Designing a nanobody against bacterial DnaC

This site on the bacterial DNA replication protein DnaC poses a mixed chemical problem. Hydrophobic side chains sit among charged and polar ones on a surface of strands and loops, so a binder has to cover the greasy parts without leaving buried polar groups short of partners.

Target sequence: MTIYTIDDLFVNKDPLVREIYAALVNAISDWEGVRFTPKKTSIHIDWRTSFAGIHPRKKYINLNIRTAAAIDSIRVIKQEQVSQNRFHNLICLNTVSDVDDELIGWLRDGYMLSQ

Starting nanobody (VHH): QVQLVESGGGLVQAGGSLRLSCAASGRTFSIKYMGWFRQAPGKERDIVAAIKLSDGSTYYADSVKGRFTISRDNAKNTVYLQMNSLKPEDTAVYYCNARSLDPRYGLFIFSWGQGTQVTVSS

Modelled complex:
């Protein structure tokens, strides 16, 4: 049995990366049923299914959000259609202020899809 | 369907400046965003800057804010990256990127240039 911890994912990373993660948690952790599940290289955000993935890097976070329609934003750095009505959208978070109402809205869309 | 041609890379001393250009051709009407990514050896390709062609709004990675400026010339379908106060850590291959909406599938198509080398020596 392999056990991964949230703390392991922030080893050797700029402290700002943990602050961005904390802002994400503060923004959405009170949503009904939401869980943060650490994996080997990422933290999954789940309700009934996974709807987002947090990928810590040395100085920033890459956040993947699963949505029913492609996100139309300058902030999207990679996008993939994974099925007919499911898209993965990768968004780079460089500062705490990048966790804003727009981002939370996209996360909310993914959360509602995961039911 | 979109072709991107970069120019302006080269070797420069730390503290120096370079200006990169990227001209788009082909189905340019569908392009919503253009920008620059960079990749150093052994590293991932990271966003540097982007611009929304319709209104000129911009995005910058924190590592380049205040030093780099992206701008556009819509008449020429060209974007520029003015790179000032260059540091050795800016050394990378710089790729021009265009994001076009594909009306058939409702997703962005990411088009890439061939890349231009920027080398900053100390």
């Amino acid at each position: 049995m392999t056990i991964y911890t949230i703390d392991d994912l922030f080893v050797n990373k700029d402290p700002l990366v943990r602050e961005i993660y904390a802002a994400l948690v503060n923004a959405i952790s009170d949503w009904e049923g939401v869980r943060f599940t650490p994996k080997k290289t990422s933290i999954h955000i789940d309700w009934r299914t996974s709807f987002a993935g947090i990928h810590p890097r040395k100085k920033y976070i890459n956040l993947n959000i699963r949505t029913a329609a492609a996100i139309d934003s300058i902030r999207v750095i990679k996008q993939e259609q994974v099925s007919q009505n499911r898209f993965h959208n990768l968004i780079c978070l460089n500062t705490v202020s990048d966790v804003d109402d727009e981002l939370i809205g996209w996360l909310r869309d993914g959360y509602m899809l995961s039911q | 369907q979109v072709q991107l041609v970069e120019s302006g890379g080269g070797l420069v001393q730390a503290g120096g400046s370079l200006r990169l250009s990227c001209a788009a051709s082909g189905r340019t009407f569908s392009i919503k965003y253009m920008g620059w990514f960079r990749q150093a050896p052994g590293k991932e390709r990271d966003i540097v800057a982007a611009i929304k062609l319709s209104d000129g709004s911009t995005y910058y990675a924190d590592s380049v804010k205040g030093r780099f400026t992206i701008s556009r010339d819509n008449a020429k379908n060209t974007v520029y990256l003015q790179m000032n106060s260059l540091k050795p850590e800016d050394t990378a291959v710089y790729y021009c990127n265009a994001r076009s909406l594909d009306p058939r599938y409702g997703l962005f198509i990411f088009s890439w240039g061939q890349g231009t080398q920027v080398t900053v020596s100390s």

All structures and binding changes here were computed, and none was measured. Numbering runs sequentially along each chain, not by an antibody scheme. Each candidate was made by mutating the best design so far.

The first candidate changed Y to Q at position 59 in CDR2, where tyrosine lay against target I74 and hydrogen-bonded to N94. Predicted binding stayed about the same, so tyrosine remained. Glutamine still met target I74 and bonded to the backbone of R75 instead, apparently an even trade.

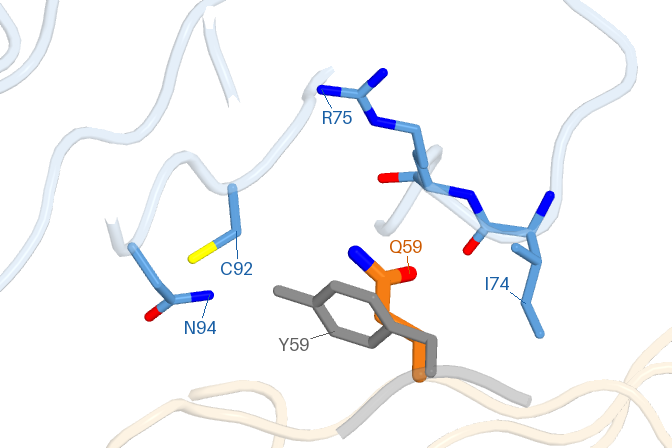
Y to Q at position 59, with the old side chain gray, the new one orange, and target I74, R75, C92 and N94 blue. Only one of the repeated predictions is pictured each time, with dashes for its possible hydrogen bonds; the text follows the consensus of the predictions, so the two can differ.

Next came F to D at position 110 in CDR3, whose ring rested on target I77 and K78. The prediction classed this as strongly affinity-reducing. No reliable binding pose emerged, plausibly because a small, charged carboxylate covers nonpolar surface poorly.

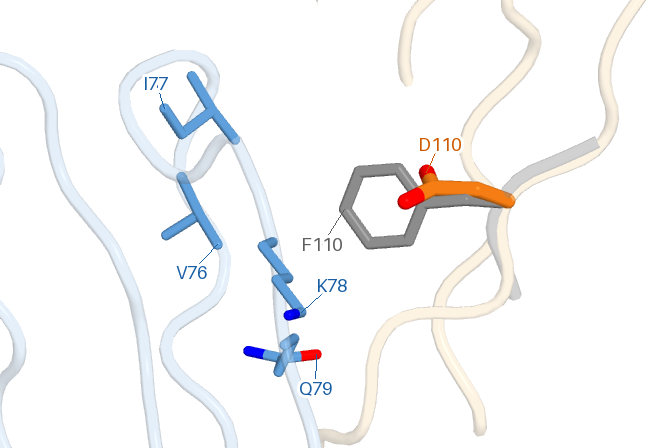
F to D at position 110, overlaid on the earlier pose beside target V76 through Q79.

L to K at position 101 replaced a CDR3 leucine that had no steady target contact. It beat the best design so far on predicted binding and was kept. Lysine formed a salt bridge with target D72, while binder L107 gained contact with target E80 and binder F108 with target V76. The added charge pair may have helped seat the loop.

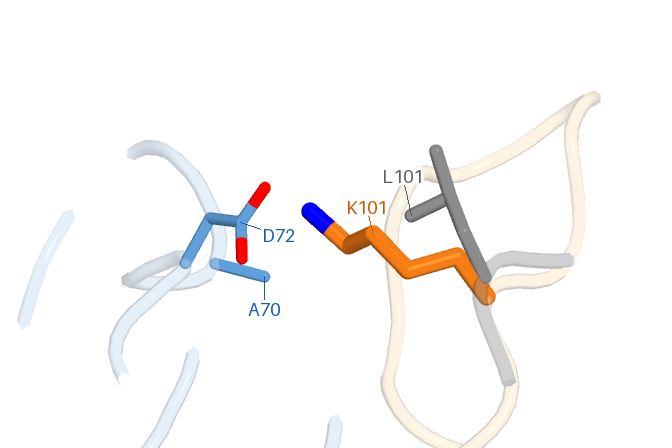
L to K at position 101, near target A70 and D72.

One candidate combined K to R at position 32 in CDR1 with D to N at position 102 and Y to T at position 105 in CDR3. The lysine had paired with target D72, the aspartate had no steady partner, and the tyrosine grazed target F87. This was a keeper, predicted to bind better, and all three mutations went forward. Arginine preserved the salt bridge, asparagine stayed unengaged, and threonine brushed target A70, Q81 and F87. The contacts did not reveal which mutation helped.

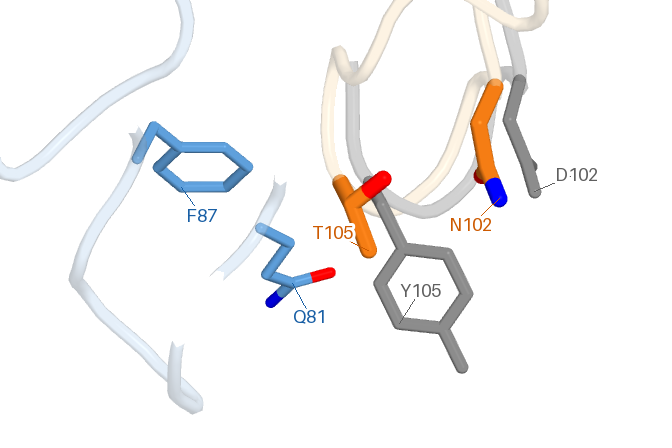
Y to T at position 105 and D to N at position 102, with target Q81 and F87.

F to N at position 110 swapped the ring on target I77 and K78 for a neutral amide. In short, expected binding was far worse. The complex could not be placed confidently, suggesting that aspartate's charge had not been the only problem.

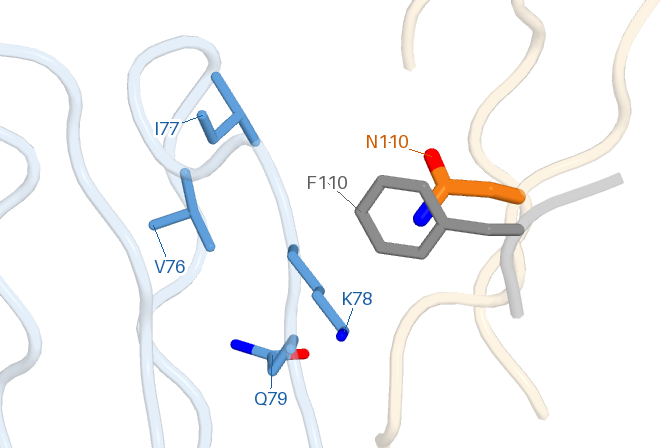
F to N at position 110, beside target V76 through Q79.

I to Y at position 51 enlarged a CDR2 residue that only skimmed target I74. With it introduced, modelled binding was about unchanged, and isoleucine stayed. Tyrosine was equally peripheral. Binder Y33 gained a hydrogen bond to the target S73 backbone while binder F108 lost target V76, changes that perhaps cancelled.

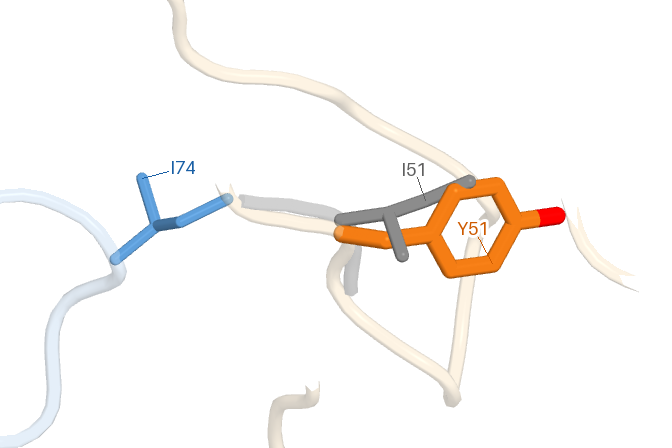
I to Y at position 51, near target I74.

Three CDR3 mutations came together: R to K at position 99, T to S at position 105 and F to Y at position 110. Arginine had hydrogen-bonded to the target backbone at I74 and V76, threonine had brushed target A70, Q81 and F87, and phenylalanine had covered target I77 and K78. The set was computed to be sharply affinity-reducing and gave no dependable pose. Losing arginine's forked hydrogen-bond donor or adding a ring hydroxyl could have hurt, but neither was isolated.

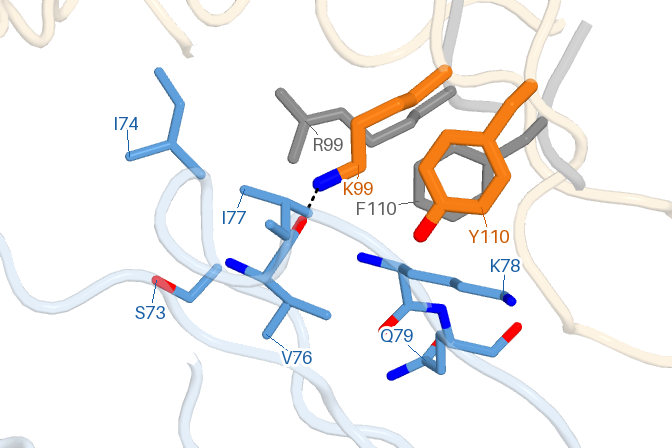
F to Y at position 110 and R to K at position 99, with target S73, I74 and V76 through Q79.

F to G at position 108 removed a CDR3 side chain touching target D72, V76 and Q79, at a residue whose backbone also bonded to that glutamine. It lost heavily to the best design so far in the prediction. No pose was trustworthy, possibly because glycine both stripped away packing and loosened the loop.

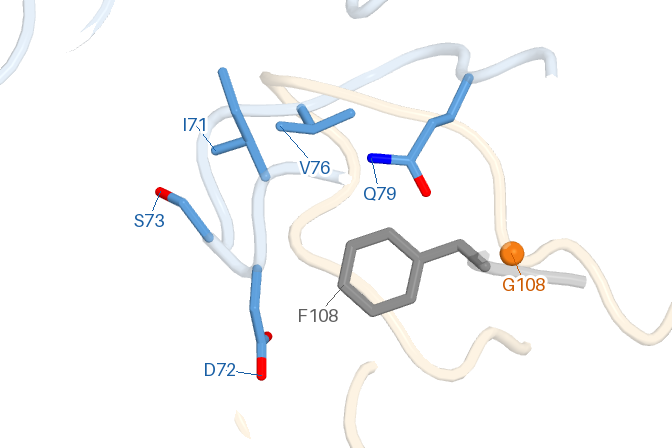
F to G at position 108, overlaid on the earlier pose near target D72, V76 and Q79.

G to I at position 106 added bulk where CDR3 lightly touched target A70 and Q79. This one was dropped, with far worse predicted binding. Isoleucine reached target F87, but binder K101, L107 and F108 lost their respective contacts with target D72, E80 and V76. The loop probably relied on glycine's small size or backbone freedom.

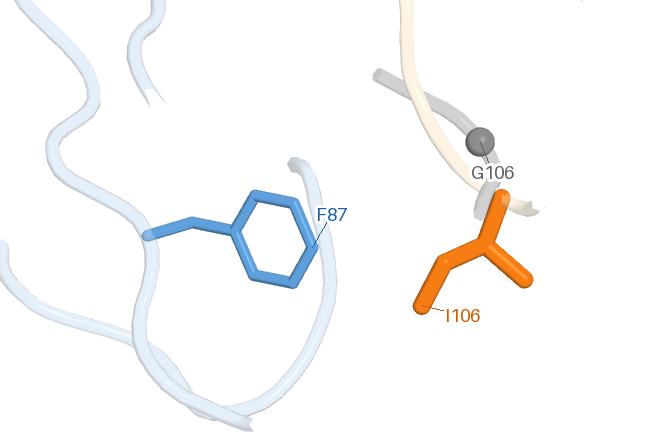
G to I at position 106, with target F87.

Another combination joined R to Y at position 32, R to V at position 99 and F to Y at position 110. On the target, the old residues had respectively paired with D72, bonded to the I74 and V76 backbone, and covered I77 and K78. The upshot was much weaker predicted binding, without a credible pose. Neither arginine's replacement could reproduce its polar interactions, though blame could not be assigned to one mutation.

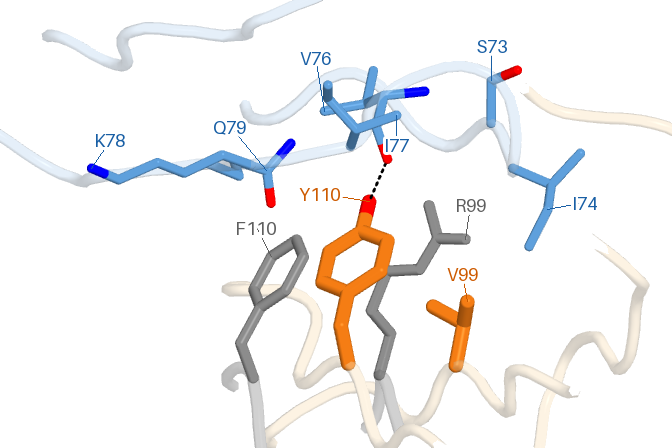
F to Y at position 110 and R to V at position 99, with target S73, I74 and V76 through Q79.

F to L at position 108 put a smaller hydrophobe in place of the ring against target D72, V76 and Q79. Predicted binding improved, and leucine was carried forward. It gave up target D72 but retained V76, Q79 and the backbone hydrogen bond. Binder R32 now pressed against target D72, and binder Y33 bonded to the target S73 backbone. Leucine may have made room for CDR1 while supplying packing that glycine could not.

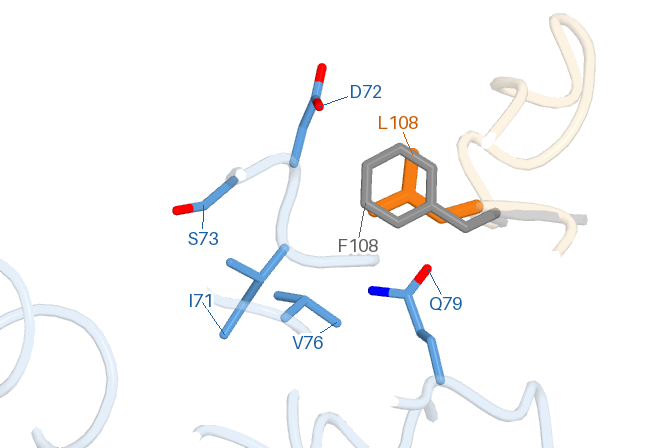
F to L at position 108, near target D72, S73, V76 and Q79.

I to V at position 51 shortened the residue skimming target I74. It was computed to be affinity-neutral and was not adopted. Valine made the same faint contact, and binder E44 picked up packing against target R57. As with tyrosine, the position seemed too peripheral to matter much.

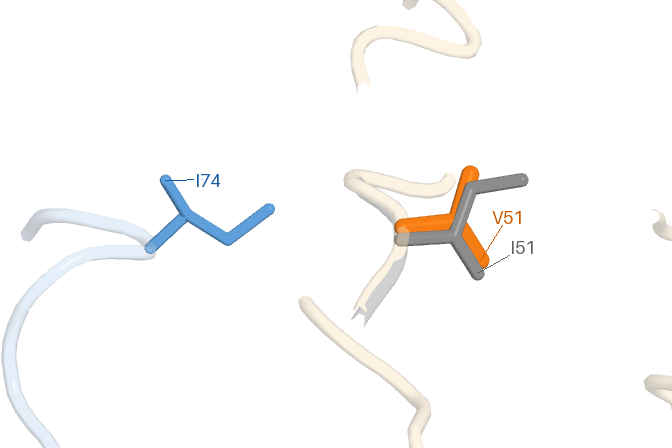
I to V at position 51, near target I74.

Y to W at position 33 in CDR1 arrived with L to S at position 107 and F to V at position 110. Tyrosine had bonded to target D72 and S73 and leaned on I74, leucine had spanned target Q79, E80, Q81 and F87, and phenylalanine had covered target I77 and K78. Against the best design so far, this was a large predicted loss. No convincing pose appeared, perhaps because three well-engaged side chains changed at once.

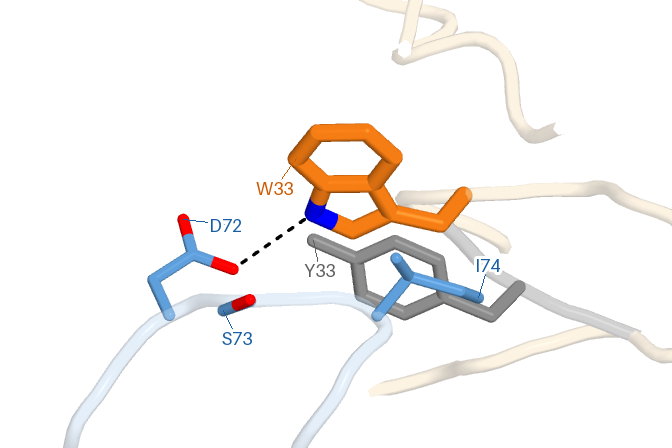
Y to W at position 33, with target D72, S73 and I74.

F to L at position 110 set an aliphatic side chain where the ring met target I77 and K78. It was discarded, with modelled binding far weaker. Leucine scarcely reached target I77, binder R32 lost its packing on target D72, and binder L108 lost target V76. Hydrophobicity alone seemed insufficient without the ring's reach and shape.

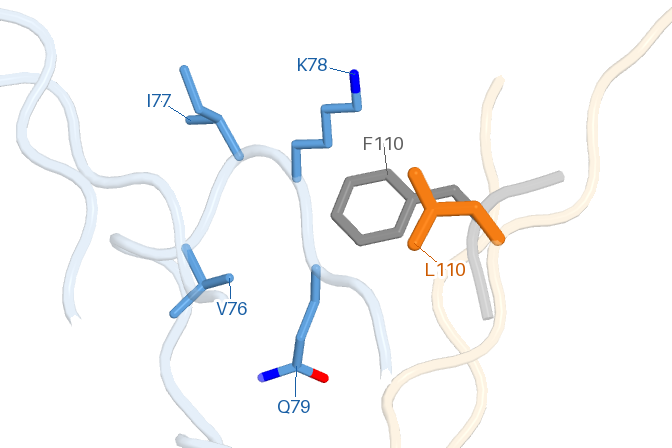
F to L at position 110, beside target V76 through Q79.

R to K at position 32, K to L at position 101 and T to Y at position 105 restored starting residues where two cations had paired with target D72 and threonine had come to rest on target Q81. Put briefly, predicted binding fell a long way. Position 32 kept its salt bridge, position 101 lost its own, and tyrosine only grazed target Q81 and F87. That fitted the earlier benefit of binder K101, although the other reversions may have contributed.

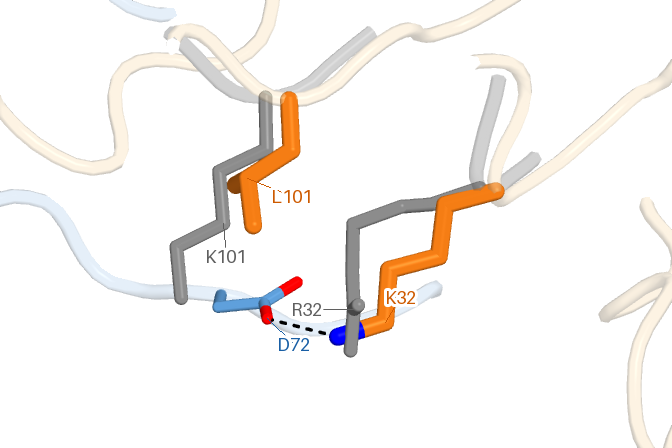
R to K at position 32 and K to L at position 101, with target D72.

F to G at position 110 deleted the side chain lying on target I77 and K78. Predicted binding weakened, so phenylalanine stayed. Glycine made no lasting contact and binder L108 lost target V76, while binder I47 gained target C92. The contacts did not clearly explain why glycine cost less than leucine.

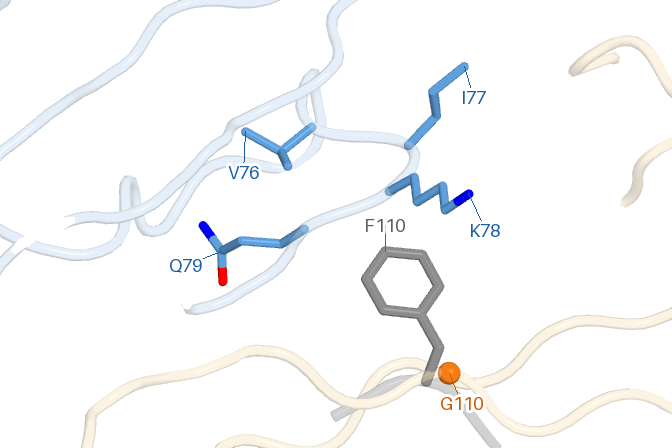
F to G at position 110, beside target V76 through Q79.

The best design overall carried K to R at position 32, L to K at position 101, D to N at position 102, Y to T at position 105 and F to L at position 108. Its interface was modelled with confidence, and its predicted binding was far better than the starting nanobody's.

Final sequence: QVQLVESGGGLVQAGGSLRLSCAASGRTFSIRYMGWFRQAPGKERDIVAAIKLSDGSTYYADSVKGRFTISRDNAKNTVYLQMNSLKPEDTAVYYCNARSKNPRTGLLIFSWGQGTQVTVSS

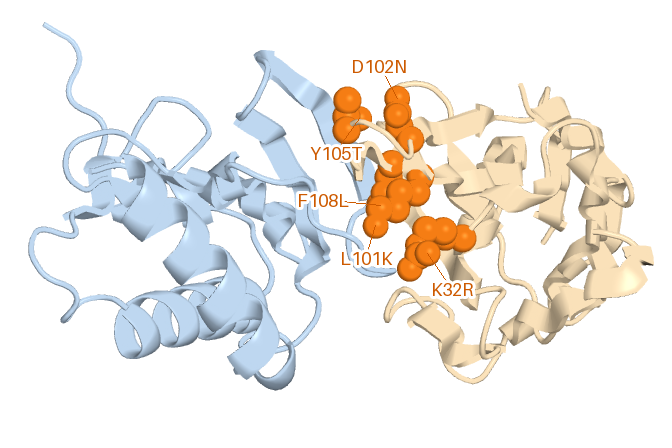
The final complex, with the target pale blue, the binder pale orange, and side chains that differ from the start as orange spheres.

The predictions favored positive side chains at binder positions 32 and 101 around target D72, with the clearest evidence for lysine at 101. Along the target strand, they favored phenylalanine at binder position 110 over target I77 and K78, leucine at 108 against target V76 and Q79, and glycine nearby at 106. Binder Y33 and R99 supplied hydrogen bonds and L107 broad packing, though these were only mutated in combinations. In the unaltered framework, F37 and I47 covered target I77, while binder E44 and D46 met target R57 and Y60. Binder positions 51 and 59 tolerated the changes tried. The predictions argued against replacing the binder's F110, removing the side chain at 108, adding bulk at 106, or giving up the charge at 101.